# Side-chain swaps in a minibinder for reverse rubrerythrin-2

The target was reverse rubrerythrin-2: MFRCGVCGYIWEGDEPPERCPKCGAPKDQFTKLTEDETKLIERSRYTNDLHMKLVGLMEKALDIAEMGIEDDLDPPCVALFKNARKQCEIISMSCKTEIRAHVMKGKWQ

The starting minibinder was: MYERIWAFLLRPPPEPREYGEFSEQLERYLAFLNRTEPRSRAEARMARRGRRLIEFWLQYYAPR

Backbone model:
Amino acid sequence: MFRCGVCGYIWEGDEPPERCPKCGAPKDQFTKLTEDETKLIERSRYTNDLHMKLVGLMEKALDIAEMGIEDDLDPPCVALFKNARKQCEIISMSCKTEIRAHVMKGKWQ
Amino acid sequence: MYERIWAFLLRPPPEPREYGEFSEQLERYLAFLNRTEPRSRAEARMARRGRRLIEFWLQYYAPR
């Protein structure tokens, strides 16, 4: 793996490209990743994708919770939907926070 | 259309070799959401949450 020194794009080929596919930086701007850096990126991909999907599921659950609050059948149902909304928001924000931390630790791409 | 978008968003995670096609499809759905006025409160919620999710994912998924 190689990293573009200008924009951070990760190239997975055996040699750096003539130009960065994202920013156009020349081949000499690429740095080869160490084996440890490469393994960290590869090892984290599945967990990162699971965090991303959990965010998506929480957005759908939030939509359902808001529909239930608006339906307003009775106080116990409304209370349940309000609690579901609260917990789904916390989980979603926690996943986004984790993904940002992973990017900063070289656990992304 | 909104249900179709959400069915796509709730699919299992793409494989890394699929990130390019995945991000291209996200951009196509985002364009639809940006140019189309929702006709109901339900559609407006689906559009708003879908746009937020797509914009978040596009910060991270790119062609390889």

All structures and effects on binding here were computed, so they are plausible guesses rather than measurements.

1. Pro14Ser, in a binder loop, made the predicted affinity much higher. The starting design had no reliable placement on the target, whereas this one settled with Ser14 hydrogen-bonded to the target's Asp49 and Lys53. The new hydroxyl may have helped, as may release from proline's rigid ring. This design became the current lead.

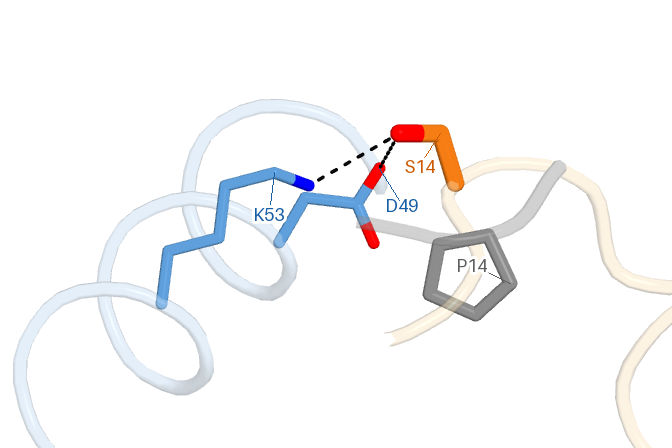
Pro14Ser beside target Asp49 and Lys53, with the old side chain gray, the new one orange and target residues blue. These views use one predicted model apiece and draw its polar contacts as dashes; the text counts only contacts that most of the models share.

2. Tyr19Phe/Phe56Leu/Leu58Ala gave far lower predicted affinity. In the current lead, Phe56 on the third helix lay against target Met52, Lys96, Ile99 and Arg100, Tyr19 on the second touched target Gln109, and Leu58 had no consistent partner. The new placement was uncertain. Leucine may have underfilled the ring's site, but any of the swaps could have contributed.

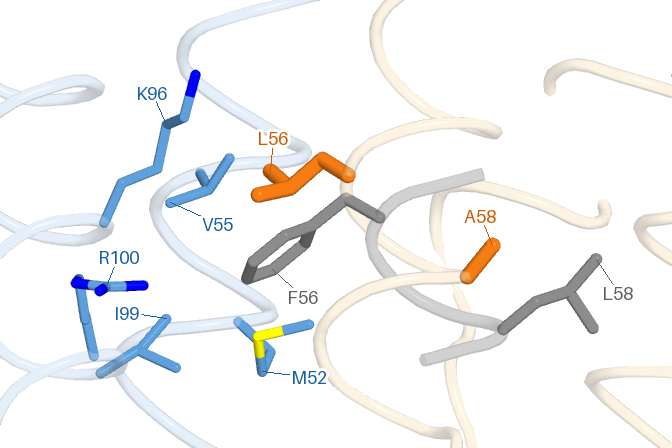
Phe56Leu/Leu58Ala with target Met52, Val55, Lys96, Ile99 and Arg100.

3. With Leu58Val alone, predicted affinity was lower. Neither side chain touched the target consistently, so local contacts offered no explanation. Elsewhere, binder Leu53 reached target Val55, while binder Leu10, Ser14 and Pro16 lost contacts. Valine suits helices less well than leucine and perhaps unsettled this one.

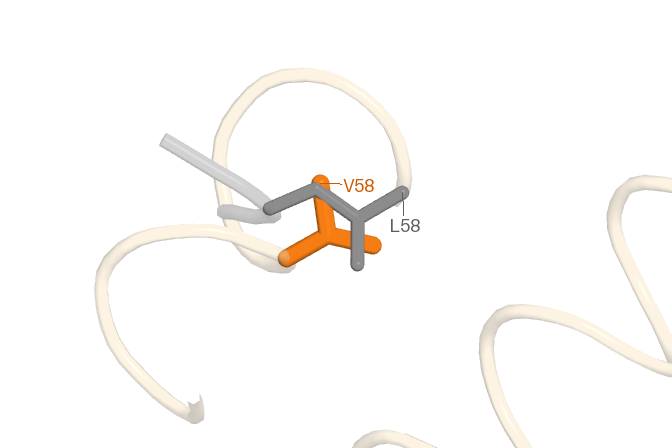
Leu58Val, with no target residue near enough to draw.

4. Pro12Gln lowered predicted affinity sharply. This loop proline had rested on the target's Lys53, and with glutamine the binder could not be placed reliably. The ring may have held the loop in a useful shape.

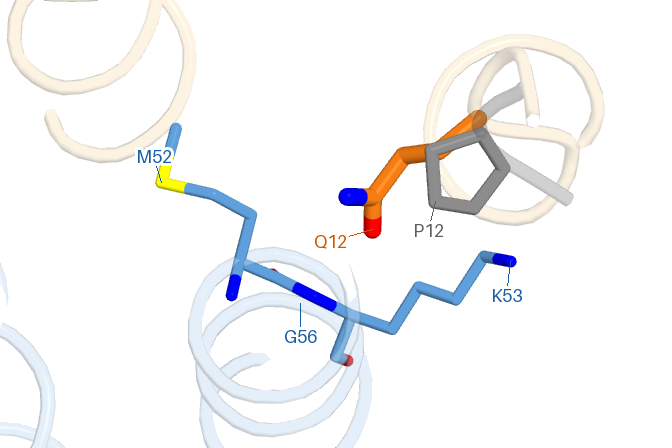
Pro12Gln near target Met52, Lys53 and Gly56.

5. After Arg45Tyr, on the binder's third helix, predicted affinity was much lower. The arginine had lain against target Asp63 and Glu66 and formed salt bridges with Asp63 and Glu70. Tyrosine left the binding mode unresolved, probably because a neutral ring could not complement this acidic patch.

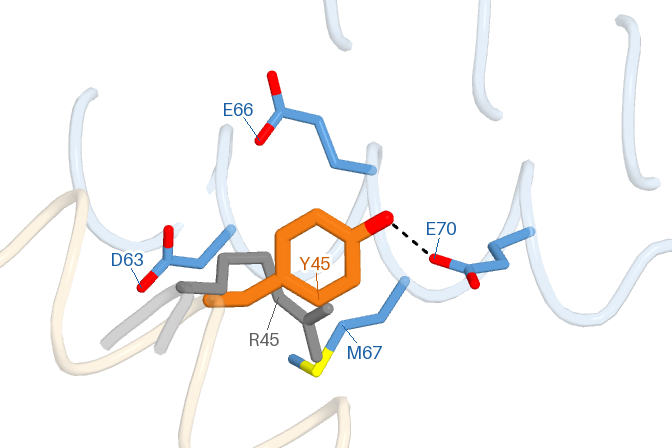
Arg45Tyr with target Asp63, Glu66, Met67 and Glu70.

6. Tyr19Phe/Arg49Lys/Arg64Gln also came out far lower in predicted affinity. On the third helix, Arg49 had paired with target Glu59 and Glu66, while the terminal Arg64 had hydrogen-bonded to target Tyr9, Ile10 and Gln109. No dependable complex emerged. Lysine kept the charge without arginine's broad hydrogen-bonding tip, a possible cause, though Tyr19Phe was also present in design 2.

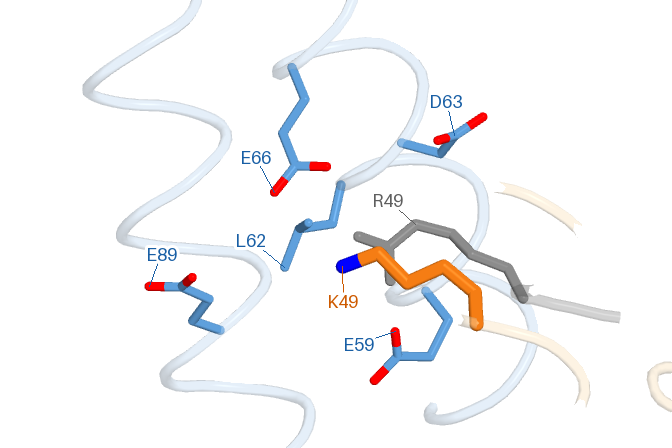
Arg49Lys among target Glu59, Leu62, Asp63, Glu66 and Glu89.

7. For Pro12Glu/Arg45Lys/Tyr60Leu, predicted affinity was much lower. The binder shifted, gaining some contacts and losing Ser14's hydrogen bonds. Its Glu12 found no steady partner, and Lys45 bridged to target Asp63 but not Glu70. At the end of the third helix, Tyr60 had covered target Met52, Ile99, Val103 and Trp108; leucine reached only Val103 and Trp108, suggesting it was too small for this hydrophobic patch.

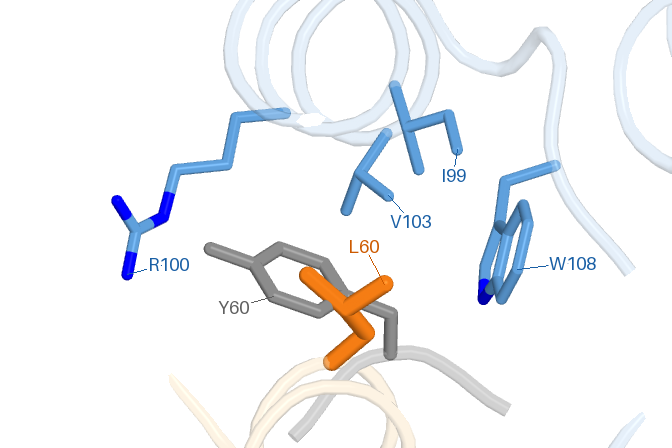
Tyr60Leu with target Ile99, Arg100, Val103 and Trp108, the old binder overlaid on the new pose.

8. Leu10Met/Arg52Tyr/Leu53Phe brought a large drop in predicted affinity. Leu10, on the first helix, had touched target Leu57, and Leu53 had sat over target Gly56. Arg52 had paired with target Glu59 and Glu89, despite the target's positive Lys96 nearby. Lost charge or added bulk could have been responsible, but the new complex was too uncertain to tell.

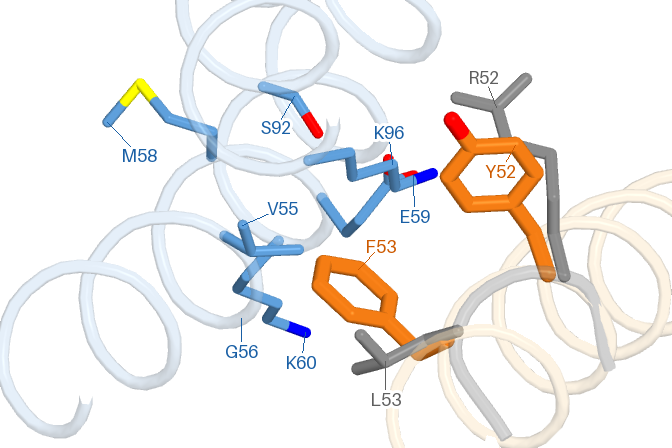
Arg52Tyr/Leu53Phe overlaid on the earlier pose, with target Val55, Gly56, Met58, Glu59, Lys60, Ser92 and Lys96.

9. Ser14Lys left predicted affinity lower than the current lead's. Lysine leaned on target Asp49 but lacked serine's hydrogen bonds to Asp49 and Lys53, and binder Ala62 lost touch with target Tyr9. A small polar group seemed to fit better here than a long, positive one.

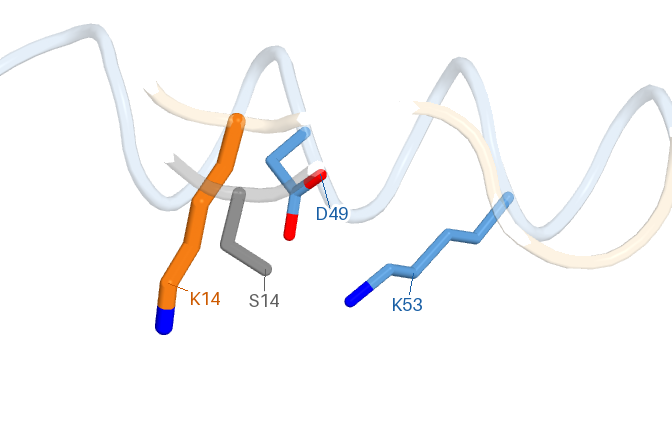
Ser14Lys beside target Asp49 and Lys53.

10. With Pro16Lys/Tyr19Lys/Arg49Met, predicted affinity fell steeply. Pro16, on the second helix, had rested against the target's Arg45 and Gln109, with binder Tyr19 also on Gln109. The design had no clear placement. The lysines may have repelled that target arginine, and methionine could not replace binder Arg49's salt bridges.

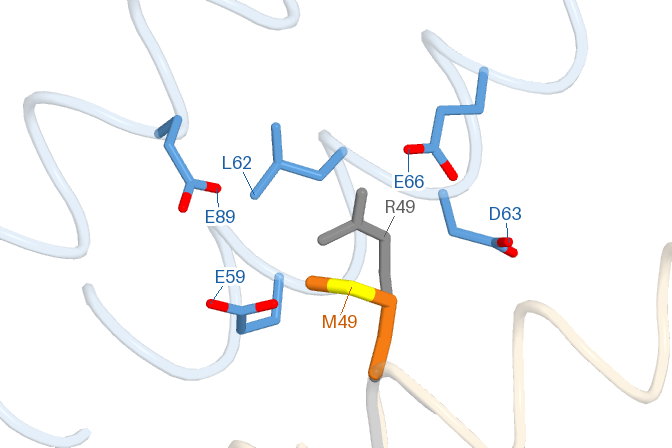
Arg49Met overlaid on the earlier pose, with target Glu59, Leu62, Asp63, Glu66 and Glu89.

11. Ala62Pro, in the binder's tail, gave higher predicted affinity. Like alanine, proline lay against target Tyr9, so it may have helped by stiffening the tail. Binder Tyr61 gained contact with target Trp108, and Leu10 with target Lys60. Tyr19 now hydrogen-bonded to target Asp49, while Ser14 lost its hydrogen bonds. The current lead became Pro14Ser/Ala62Pro.

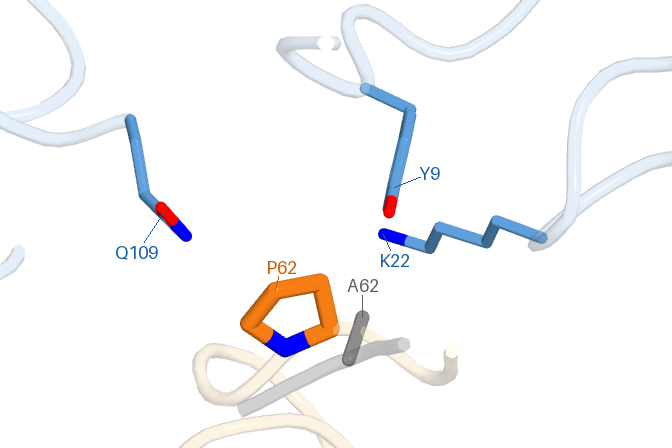
Ala62Pro with target Tyr9, Lys22 and Gln109.

12. Arg41Glu/Arg49Ile/Pro63Ala had much lower predicted affinity. Binder Arg41 had paired with target Glu70, and Arg49 with target Glu59 and Glu66, while Pro63 had nestled against target Tyr9, Pro21 and Lys22. The new arrangement was unreliable, plausibly because the swaps reversed or removed charges facing the acidic patch and also trimmed the tail's contact surface.

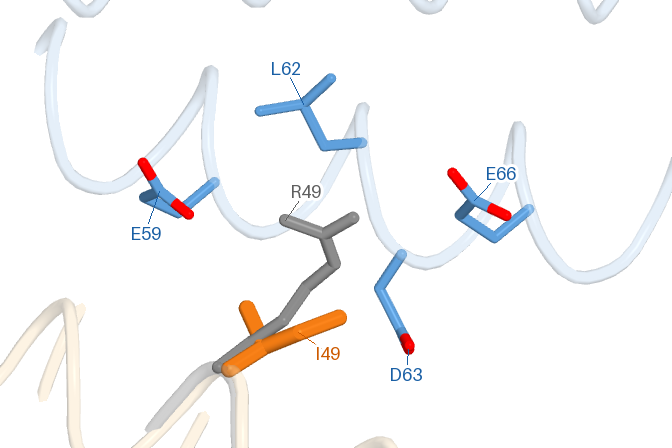
Arg49Ile overlaid on the earlier pose, with target Glu59, Leu62, Asp63 and Glu66.

13. Tyr60Gln/Tyr61Leu/Pro63Gln pushed predicted affinity far lower. Gln60 still touched target Trp108 and kept the backbone hydrogen bond to it, but lost target Met52, Ile99 and Val103. Leu61 only grazed target Met52 and Trp108, where tyrosine had packed, and Gln63 let go of target Tyr9. Together, the lost rings probably supplied packing that gains elsewhere could not replace.

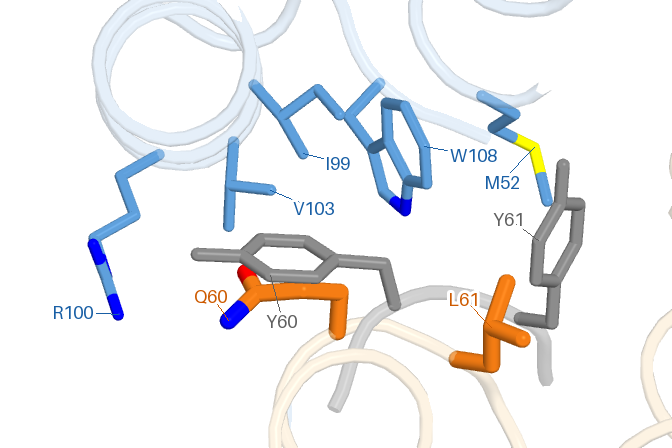
Tyr60Gln/Tyr61Leu with target Met52, Ile99, Arg100, Val103 and Trp108.

14. The loop swap Glu15Val made predicted affinity much lower. Glutamate had merely brushed target Asp49 and valine had no regular partner, so direct contacts explained little. The effect may have been indirect: binder Trp6 and Leu10 lost target Lys60, and Tyr19 lost its hydrogen bond to target Asp49.

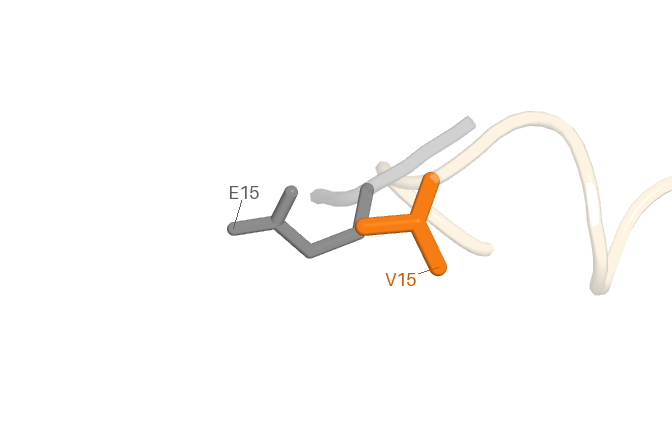
Glu15Val, with no target residue within drawing range.

15. With Leu10Ile/Ser23Arg/Trp57Tyr, one swap in each helix, predicted affinity was much higher. Ile10 kept leucine's contacts with target Leu57 and Lys60, and neither residue at position 23 engaged the target steadily. Tyr57 kept tryptophan's contact with target Met52 but not Gly56. Binder Pro12 now also reached Met52, and Arg49 and Leu53 packed against target Glu59. The binder perhaps seated better, though no single swap could be credited. All three joined the current lead.

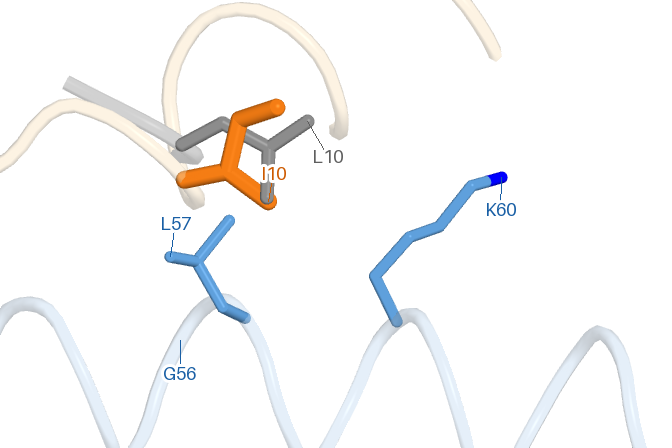
Leu10Ile beside target Gly56, Leu57 and Lys60.

16. Tyr19Lys on its own gave far lower predicted affinity. Tyrosine had hydrogen-bonded to target Asp49 and leaned on target Trp108. Lysine formed a salt bridge with Asp49, but lost the ring contact and sat near the target's positive Arg45. Binder Tyr60, Tyr61 and Pro62 also lost contacts. Repulsion and poorer packing likely outweighed the new bridge.

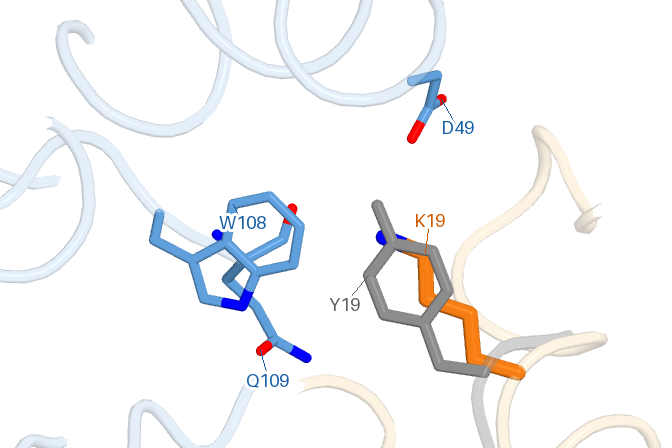
Tyr19Lys with target Asp49, Trp108 and Gln109.

The best design overall was design 15, carrying Leu10Ile/Pro14Ser/Ser23Arg/Trp57Tyr/Ala62Pro, with a confidently modelled interface and far higher predicted affinity than the start.

Its sequence was: MYERIWAFLIRPPSEPREYGEFREQLERYLAFLNRTEPRSRAEARMARRGRRLIEFYLQYYPPR

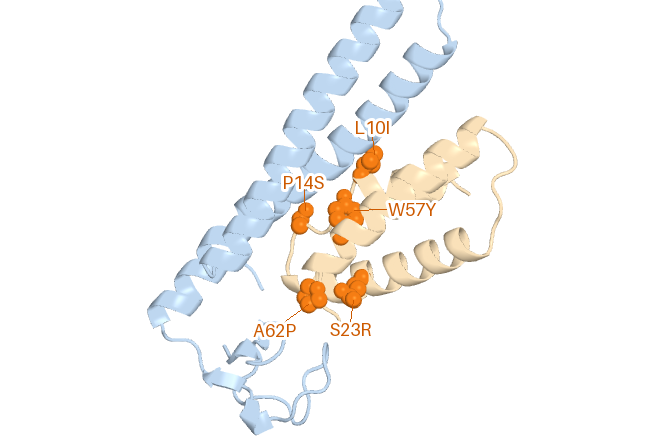
The whole final complex, with the target pale blue, the binder pale orange and side chains that differ from the start as orange spheres.

The predictions favored a third helix with a positive end and an aromatic end. Binder Arg41, Arg45 and Arg49 faced the target's acidic Glu59, Asp63 and Glu70, while Phe56, Tyr57, Tyr60 and the adjoining Tyr61 covered the target's hydrophobic surface around Met52, Ile99, Val103 and Trp108. In the tail, Pro62 and Pro63 lay against target Tyr9. Of these binder positions, only 45 and 62 were tested alone.

Elsewhere on the binder, the predictions favored an aliphatic residue at 10 against target Leu57, proline at 12, serine at 14, and tyrosine at 19 to serve target Asp49 and Trp108 together. They argued against removing the interface arginines, replacing its aromatic rings with nonaromatic side chains, or putting lysine near the target's Arg45. They also disfavored valine at binder positions 15 and 58, even though those positions had little or no contact with the target.